# A nanobody against the helices and cysteine loop of CheX

A cysteine in a loop just beyond a helix marks this site on CheX, a protein from Rhodobacterales. Beside it lie a hydrophobic helical surface and a run of acidic side chains. All structures and binding effects described here were predicted by computer, and none was measured at the bench.

Target: MMTITYKLPGHLDSAVAAPLASELTDRCGQPICIDAGEVTFVGTLPLQILVAARKQWAEDEQSFQIAPLSQAFVASVEGLGVSLQDINATDTGLAAGEGRA

Starting nanobody: QVQLVESGGGSVQPGESLRLSCQASGRTISTFLLAWYRQAPGKQRELVARINPAGGTYYGDSAWGRFTISRDNTRNTVYLQMTSLNVEDTAVYYCNGRDLSGGLLAPSETYWGRGTQVTVSS

Predicted starting complex, target first:
């Protein structure tokens, strides 16, 4: 099975929310790995889009993973009150106990 | 009201090919995530192939390398070209669609066809 990769832009504010949603919709229906390694900031609306994408991939029974993560990504997500588990985000992401990507 | 109607099923011998069609009515499929599923007797329904509005495809393990999903938005139709069929491919094949026009933040509805029988036997 092939997992497609999508690299997040560095600064995820409200201005990039619509393009982000479009890029994710264009990749739906397939296993995905989202690279957050160079992210410097995540705003509320881009985070809502990532949460919604996680739910849609789950409904489609497709793997959804965010890895690697920058420290800024982690701080932004947790600072907004979302657990990394809710969006399947992990730097150790291939460890036992995660579903296959 | 969206309706999905499959056709093209039938009986073939191992090694032969079939092409399934799924005609949509009620709405255009241009924004749909479309899929073929199958269910053999006594088995759970399984994903065969999926195609998204951008043309990205995904194939289940049983279909990889042998089946091709495609779409024709002008005819409002999704296809499954099946080659190198074997007896394990015997199943009812179902067309499935989800309209993604509302975007990721809106709920979407899922539609199912009634299925078409494919039988592979010598």
């Amino acid at each position: 099975m092939m997992t497609i990769t999508y690299k997040l832009p560095g600064h995820l504010d409200s201005a990039v929310a619509a393009p982000l949603a479009s890029e994710l919709t264009d990749r739906c229906g397939q296993p995905i790995c989202i690279d957050a390694g160079e992210v410097t900031f995540v705003g509320t609306l881009p985070l809502q889009i990532l949460v919604a994408a996680r739910k849609q991939w789950a409904e489609d029974e497709q793997s959804f993973q965010i890895a690697p993560l920058s420290q800024a990504f982690v701080a932004s997500v947790e600072g907004l009150g979302v657990s990394l588990q809710d969006i399947n985000a992990t730097d150790t992401g291939l460890a036992a106990g995660e579903g296959r990507a | 009201q969206v309706q999905l109607v499959e056709s093209g099923g039938g009986s073939v011998q191992p090694g032969e090919s079939l092409r399934l069609s799924c005609q949509a009515s009620g709405r255009t499929i241009s924004t749909f995530l479309l899929a073929w599923y199958r269910q053999a007797p006594g088995k759970q329904r399984e994903l065969v192939a999926r195609i998204n509005p951008a043309g990205g495809t995904y194939y289940g393990d049983s279909a990889w390398g042998r089946f091709t999903i495609s779409r024709d938005n002008t005819r409002n139709t999704v296809y499954l070209q099946m080659t190198s069929l074997n007896v394990e491919d015997t199943a009812v094949y179902y067309c499935n669609g989800r309209d993604l026009s509302g975007g990721l933040l809106a709920p979407s509805e899922t539609y199912w066809g009634r299925g078409t029988q494919v039988t592979v036997s010598s």

Numbering is sequential along each chain, with no antibody scheme. Mutations were always in the nanobody, and each variant was compared with the baseline, the best design up to that point.

## The helical surface and its acidic edge

With arginine 98 to alanine and leucine 104 to valine, both in CDR3, the modelled interface deteriorated sharply. Arg98 had formed salt bridges with target Glu59 and Asp60, while Leu104 had rested against target Ala21, Leu24, Ala53 and Gln56. The variant could not be placed reliably, and losing either the charge or the hydrophobic reach could have been responsible.

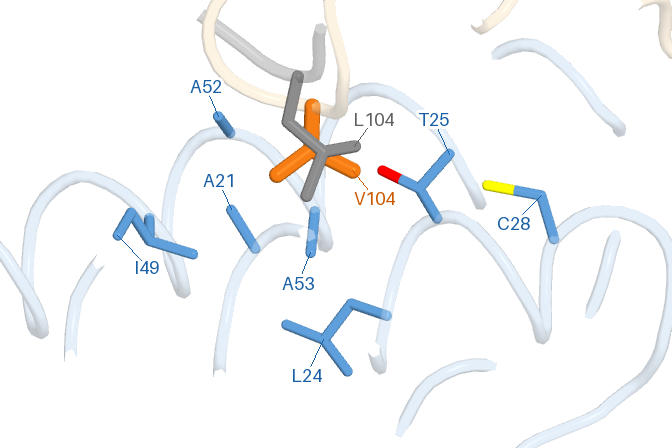
Leucine 104 to valine near target Ala21, Leu24 and Ala53, with the old side chain gray, the new one orange and target residues blue. Each close-up shows one of several predicted models, with close polar atoms joined by dashes; some don't hold up in repeat predictions, and the text doesn't count them.

Glycine 56 to histidine in CDR2 and leucine 105 to histidine in CDR3 also brought a steep deterioration. The nanobody docked differently: position 56 went from grazing target Gln30 to touching Cys28, and position 105 left target Ile49 for Pro9. The rearrangement obscured each mutation's part.

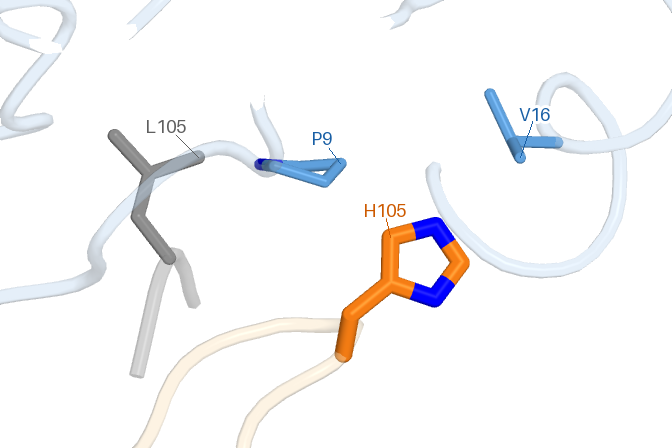
Leucine 105 to histidine near target Pro9 and Val16, with the old binder laid onto the new pose.

Tyrosine 58 to leucine in CDR2, with leucine 104 to phenylalanine, left the modelled interface about level. Leu58 gave up the tyrosine's packing against target Met1, Gln30, Pro31 and Gln62. Phe104 kept the leucine's partners and added target Thr25, Ile49, Ala52 and Trp57, so a gain may have offset a loss.

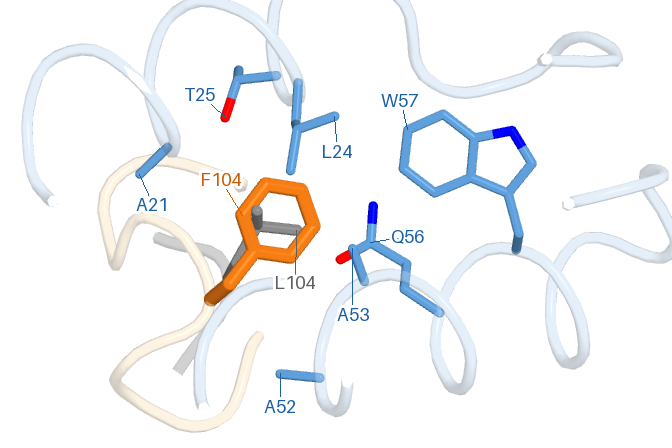
Leucine 104 to phenylalanine among target Leu24, Thr25, Ala52 and Trp57.

The modelled interface deteriorated severely with tyrosine 58 to asparagine and arginine 98 to tryptophan. No dependable placement emerged. Position 58 lost its ring, and tryptophan could not offer the target's carboxylates the positive charge that arginine had.

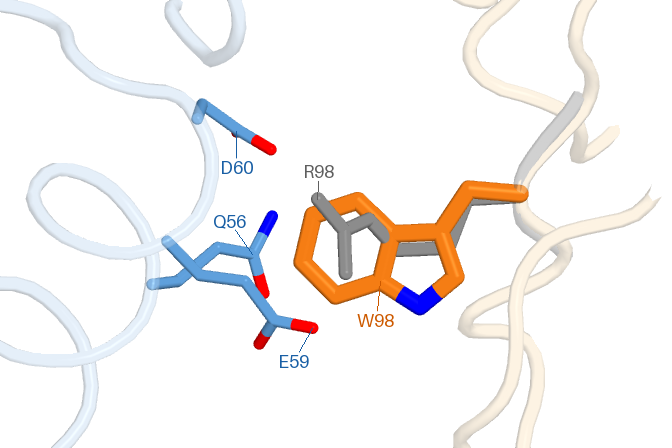
Arginine 98 to tryptophan near target Gln56, Glu59 and Asp60, with the variant laid onto the earlier pose.

## CDR2 along the cysteine loop

Arginine 50 to leucine and alanine 54 to lysine improved the modelled interface. Leu50 stayed against target Gly29, trading a hydrogen bond to the Asp60 backbone for contact with Gln62. Lys54, like the alanine, touched target Asp26, where a positive charge was plausibly welcome. The binder's Leu33 also reached target Asp60, and its Asn52 bonded to target Gln30. Both mutations entered the baseline.

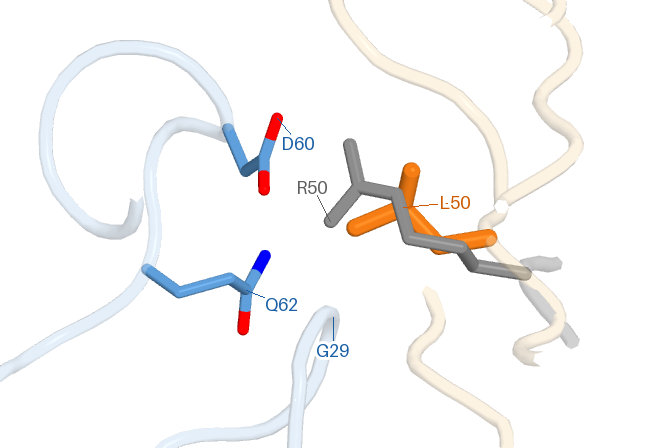
Arginine 50 to leucine beside target Gly29, Asp60 and Gln62.

Leucine 50 to asparagine, with threonine 57 to alanine, improved it again, and both were kept. Asn50 added a hydrogen bond to the backbone of target Gly29, which has no side chain to shield it. Position 57 only brushed target Gln30 before and after, making the new bond the likelier explanation, although binder Asn52 lost its own bond to Gln30.

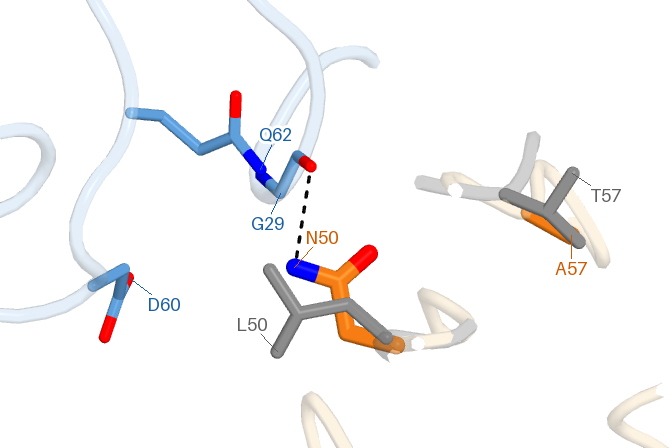
Leucine 50 to asparagine and threonine 57 to alanine, with target Gly29, Asp60 and Gln62.

After asparagine 52 to isoleucine and glycine 56 to threonine, the modelled interface deteriorated greatly. Ile52 still touched target Cys28 but could not reproduce the amide's hydrogen bonds to the Asp26 and Cys28 backbone, probably a costly loss. Thr56 found no lasting partner, and binder Lys54 came away from target Asp26.

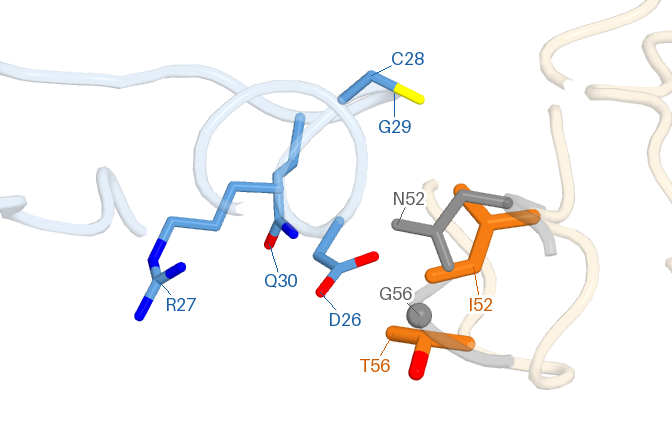
Asparagine 52 to isoleucine and glycine 56 to threonine along target Asp26 through Gln30.

## CDR3 and the CDR2 flank

An improvement followed tyrosine 59 to valine in CDR2 and leucine 100 to threonine in CDR3, and both joined the baseline. Position 59 remained barely within reach of target Met1, while Thr100 loosened the leucine's contact with target Thr25 and Cys28. Binder Asn52 regained its bond to target Gln30, but Arg98 lost its bridge to target Glu59, keeping Asp60. The contacts did not clearly explain the gain.

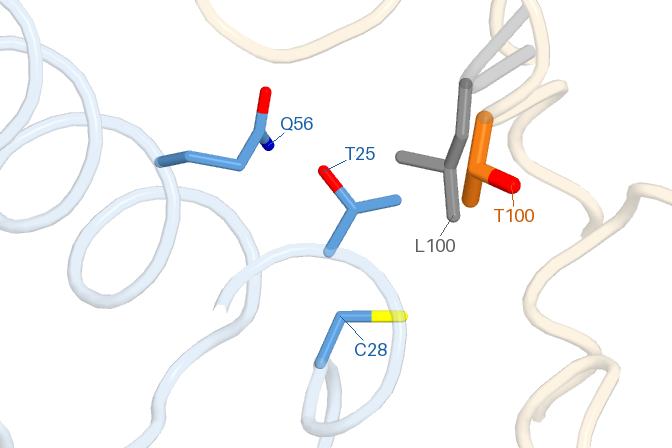
Leucine 100 to threonine near target Thr25, Cys28 and Gln56.

Valine 59 to asparagine and arginine 98 to threonine made the modelled interface deteriorate. Asn59 lost the faint contact with target Met1. Short, neutral Thr98 only skimmed target Gln56 and Asp60, and a new hydrogen bond from binder Ser108 to target Glu59 apparently could not replace the salt bridge.

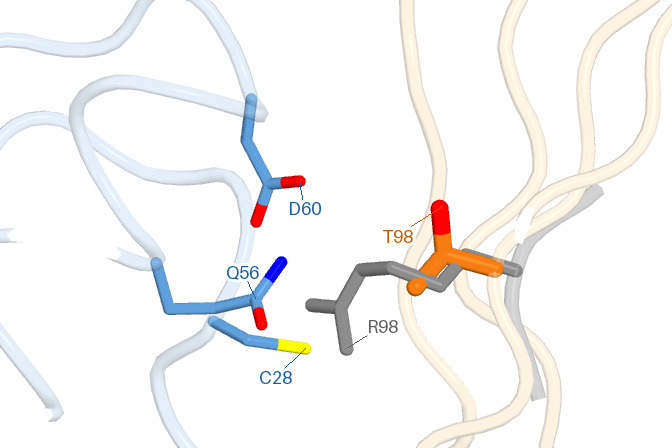
Arginine 98 to threonine near target Cys28, Gln56 and Asp60.

Little changed overall with glycine 56 to leucine and leucine 105 to asparagine. Leu56 lay against target Gln30 and bonded to it through its own backbone, while binder Asn52 lost its bond to that residue. Polar Asn105 nearly let go of target Ile49, so gains and losses may have cancelled.

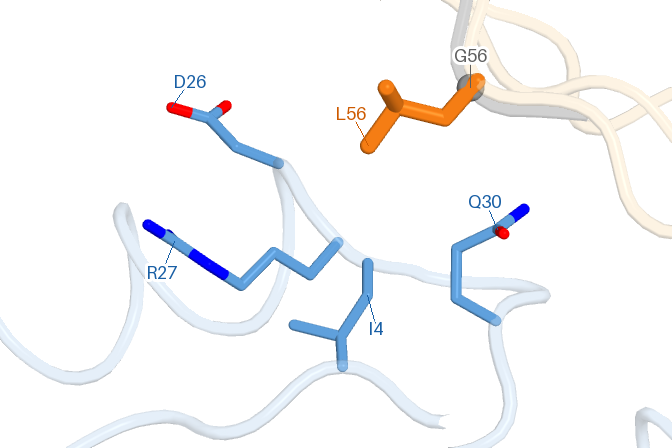
Glycine 56 to leucine near target Asp26, Arg27 and Gln30.

Glycine 56 to leucine, now paired with tyrosine 58 to alanine, again left the modelled interface much as it was. Leu56 engaged target Gln30 as before, and Ala58 withdrew from target Pro31 and Gln62. The framework's Tyr37 and Leu47 picked up target Glu61 and Gln62, respectively, perhaps compensating for the ring.

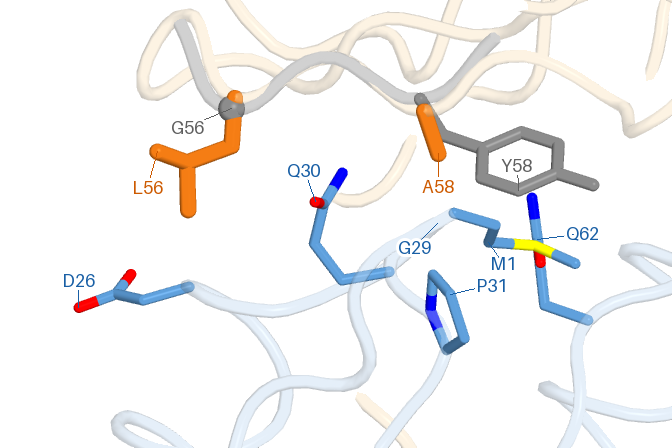
Tyrosine 58 to alanine and glycine 56 to leucine near target Gln30, Pro31 and Gln62.

## The loop backbone and Pro31

Asparagine 52 to alanine with tyrosine 58 to threonine produced a large deterioration. Ala52 lost the hydrogen bonds to target Asp26, Cys28 and Gln30. Thr58 exchanged the ring's packing for a bond to the target's Gly29 backbone, and binder Lys54 formed a salt bridge with target Asp26. Since the ring had just proved expendable, the missing amide was the stronger suspect.

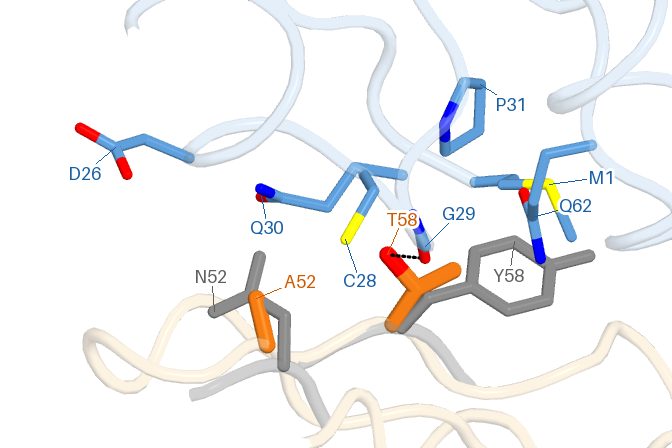
Tyrosine 58 to threonine and asparagine 52 to alanine near target Asp26, Cys28, Gly29 and Pro31.

The modelled interface also deteriorated, less steeply, with asparagine 52 to leucine and tyrosine 58 to tryptophan. Trp58 covered target Gln30, Pro31 and Gln62. Leu52 shifted to target Arg27 and Gln30 without the backbone bonds, and binder Asn50 lost its packing against target Gly29. Hydrophobic contact seemed a poor substitute for the amide.

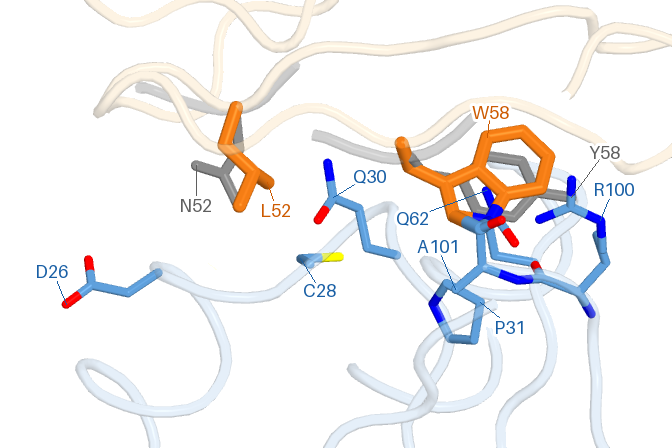
Tyrosine 58 to tryptophan and asparagine 52 to leucine near target Cys28, Gln30, Pro31 and Gln62.

## The helices and the adjoining loop

Glycine 56 to arginine and glycine 103 to arginine made no appreciable difference. In CDR3, where glycine had only grazed target Thr25, Arg103 bonded to target Ser22 and formed a salt bridge with Asp26. Arg56 leaned on target Gln30 but approached the like charge of Arg27, and binder Leu105 left target Ile49, possibly erasing any benefit.

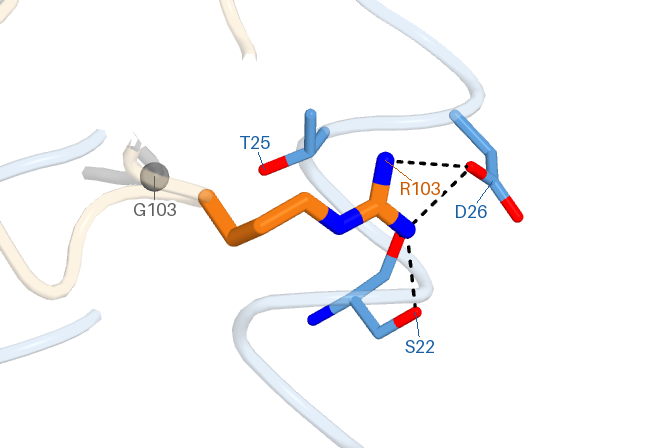
Glycine 103 to arginine beside target Ser22, Thr25 and Asp26.

With valine 59 to leucine and arginine 98 to leucine, the modelled interface deteriorated drastically. The nanobody had no credible docked position. Val59 had hardly contacted the target, which pointed to the loss of Arg98's charge opposite target Asp60.

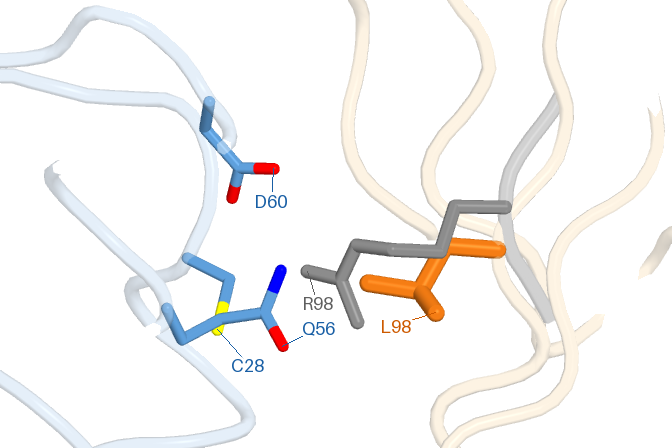
Arginine 98 to leucine near target Cys28, Gln56 and Asp60.

The modelled interface held steady under alanine 57 to tyrosine and leucine 104 to tyrosine. Tyr57 remained marginal to target Gln30. Tyr104 spread onto target Thr25, Ile49, Ala52 and Trp57, as phenylalanine had, suggesting that the helices had room for a ring without clearly rewarding it.

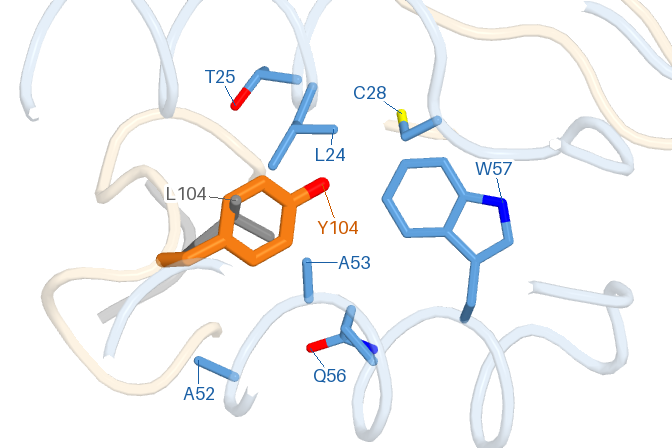
Leucine 104 to tyrosine among target Leu24, Thr25, Ala52 and Trp57.

Asparagine 50 to arginine and leucine 104 to isoleucine led to a deterioration. Restored Arg50 bonded to the backbone of target Asp60 instead of Gly29. Ile104, branched closer to its backbone, gained target Ala52 but lost Leu24. Either change could have mattered.

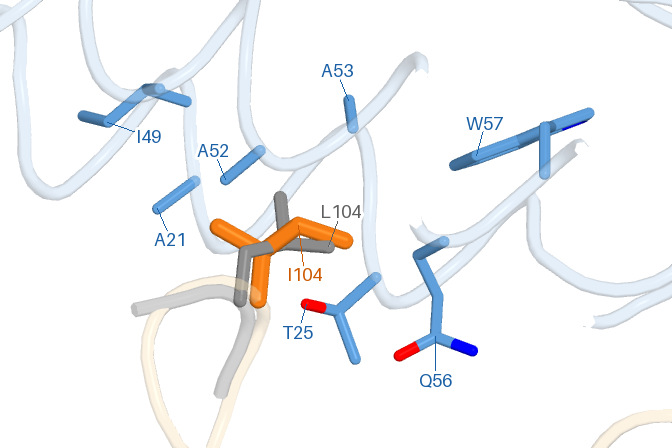
Leucine 104 to isoleucine near target Ala21, Ala52, Ala53 and Gln56.

Asparagine 50 to isoleucine with asparagine 52 to serine caused a severe deterioration, leaving no trustworthy model of the complex. Both amides that had bonded to the target's loop backbone were gone. Isoleucine's side chain cannot hydrogen-bond, and serine was probably too short to stand in.

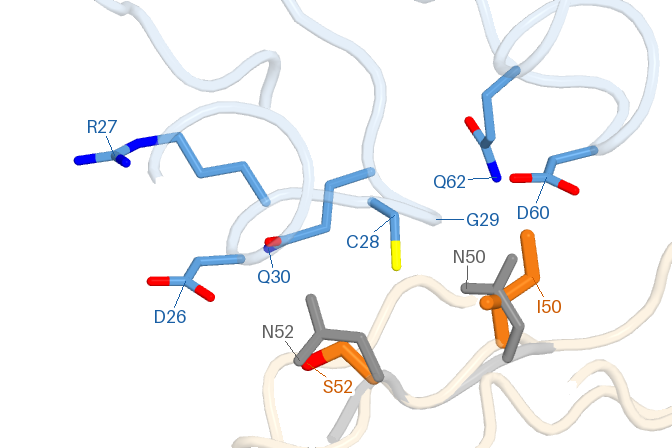
Asparagine 52 to serine and asparagine 50 to isoleucine along target Asp26 through Gln30, with the variant laid onto the earlier pose.

## What the site favors

The best design carried Asn50, Lys54, Ala57, Val59 and Thr100. Its interface was confidently modelled and greatly improved over the start.

Final nanobody: QVQLVESGGGSVQPGESLRLSCQASGRTISTFLLAWYRQAPGKQRELVANINPKGGAYVGDSAWGRFTISRDNTRNTVYLQMTSLNVEDTAVYYCNGRDTSGGLLAPSETYWGRGTQVTVSS

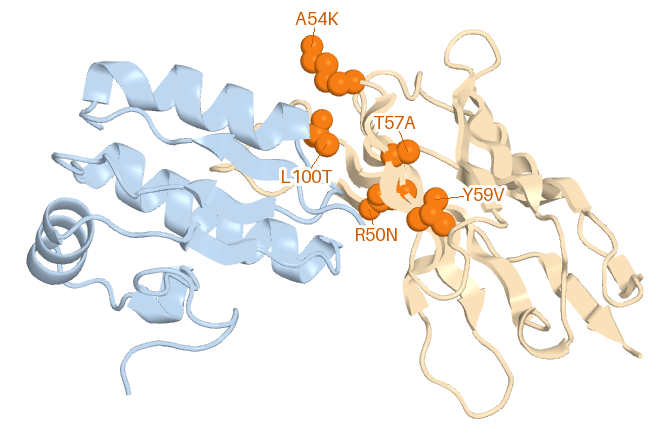
The final complex, with the target pale blue, the binder pale orange and side chains that differ from the start as orange spheres.

Because mutations came in pairs, individual roles remained inferences. The predictions favored amides facing the cysteine loop: binder Asn52 for the backbone of target Asp26 and Cys28, and Asn50 for that of Gly29. They also favored a long, positive side chain at binder position 98, where arginine met target Asp60.

Against the target's helices, leucine at 104 sufficed and aromatic rings were tolerated, whereas valine and isoleucine appeared only in poorer variants. Leu105 against target Ile49 and Tyr58 against target Pro31 supplied packing that seemed more negotiable, and Lys54 sat compatibly beside target Asp26.

Above all, the predictions argued against replacing Asn52 or Arg98. Every variant that did so deteriorated, even when it made new contacts elsewhere.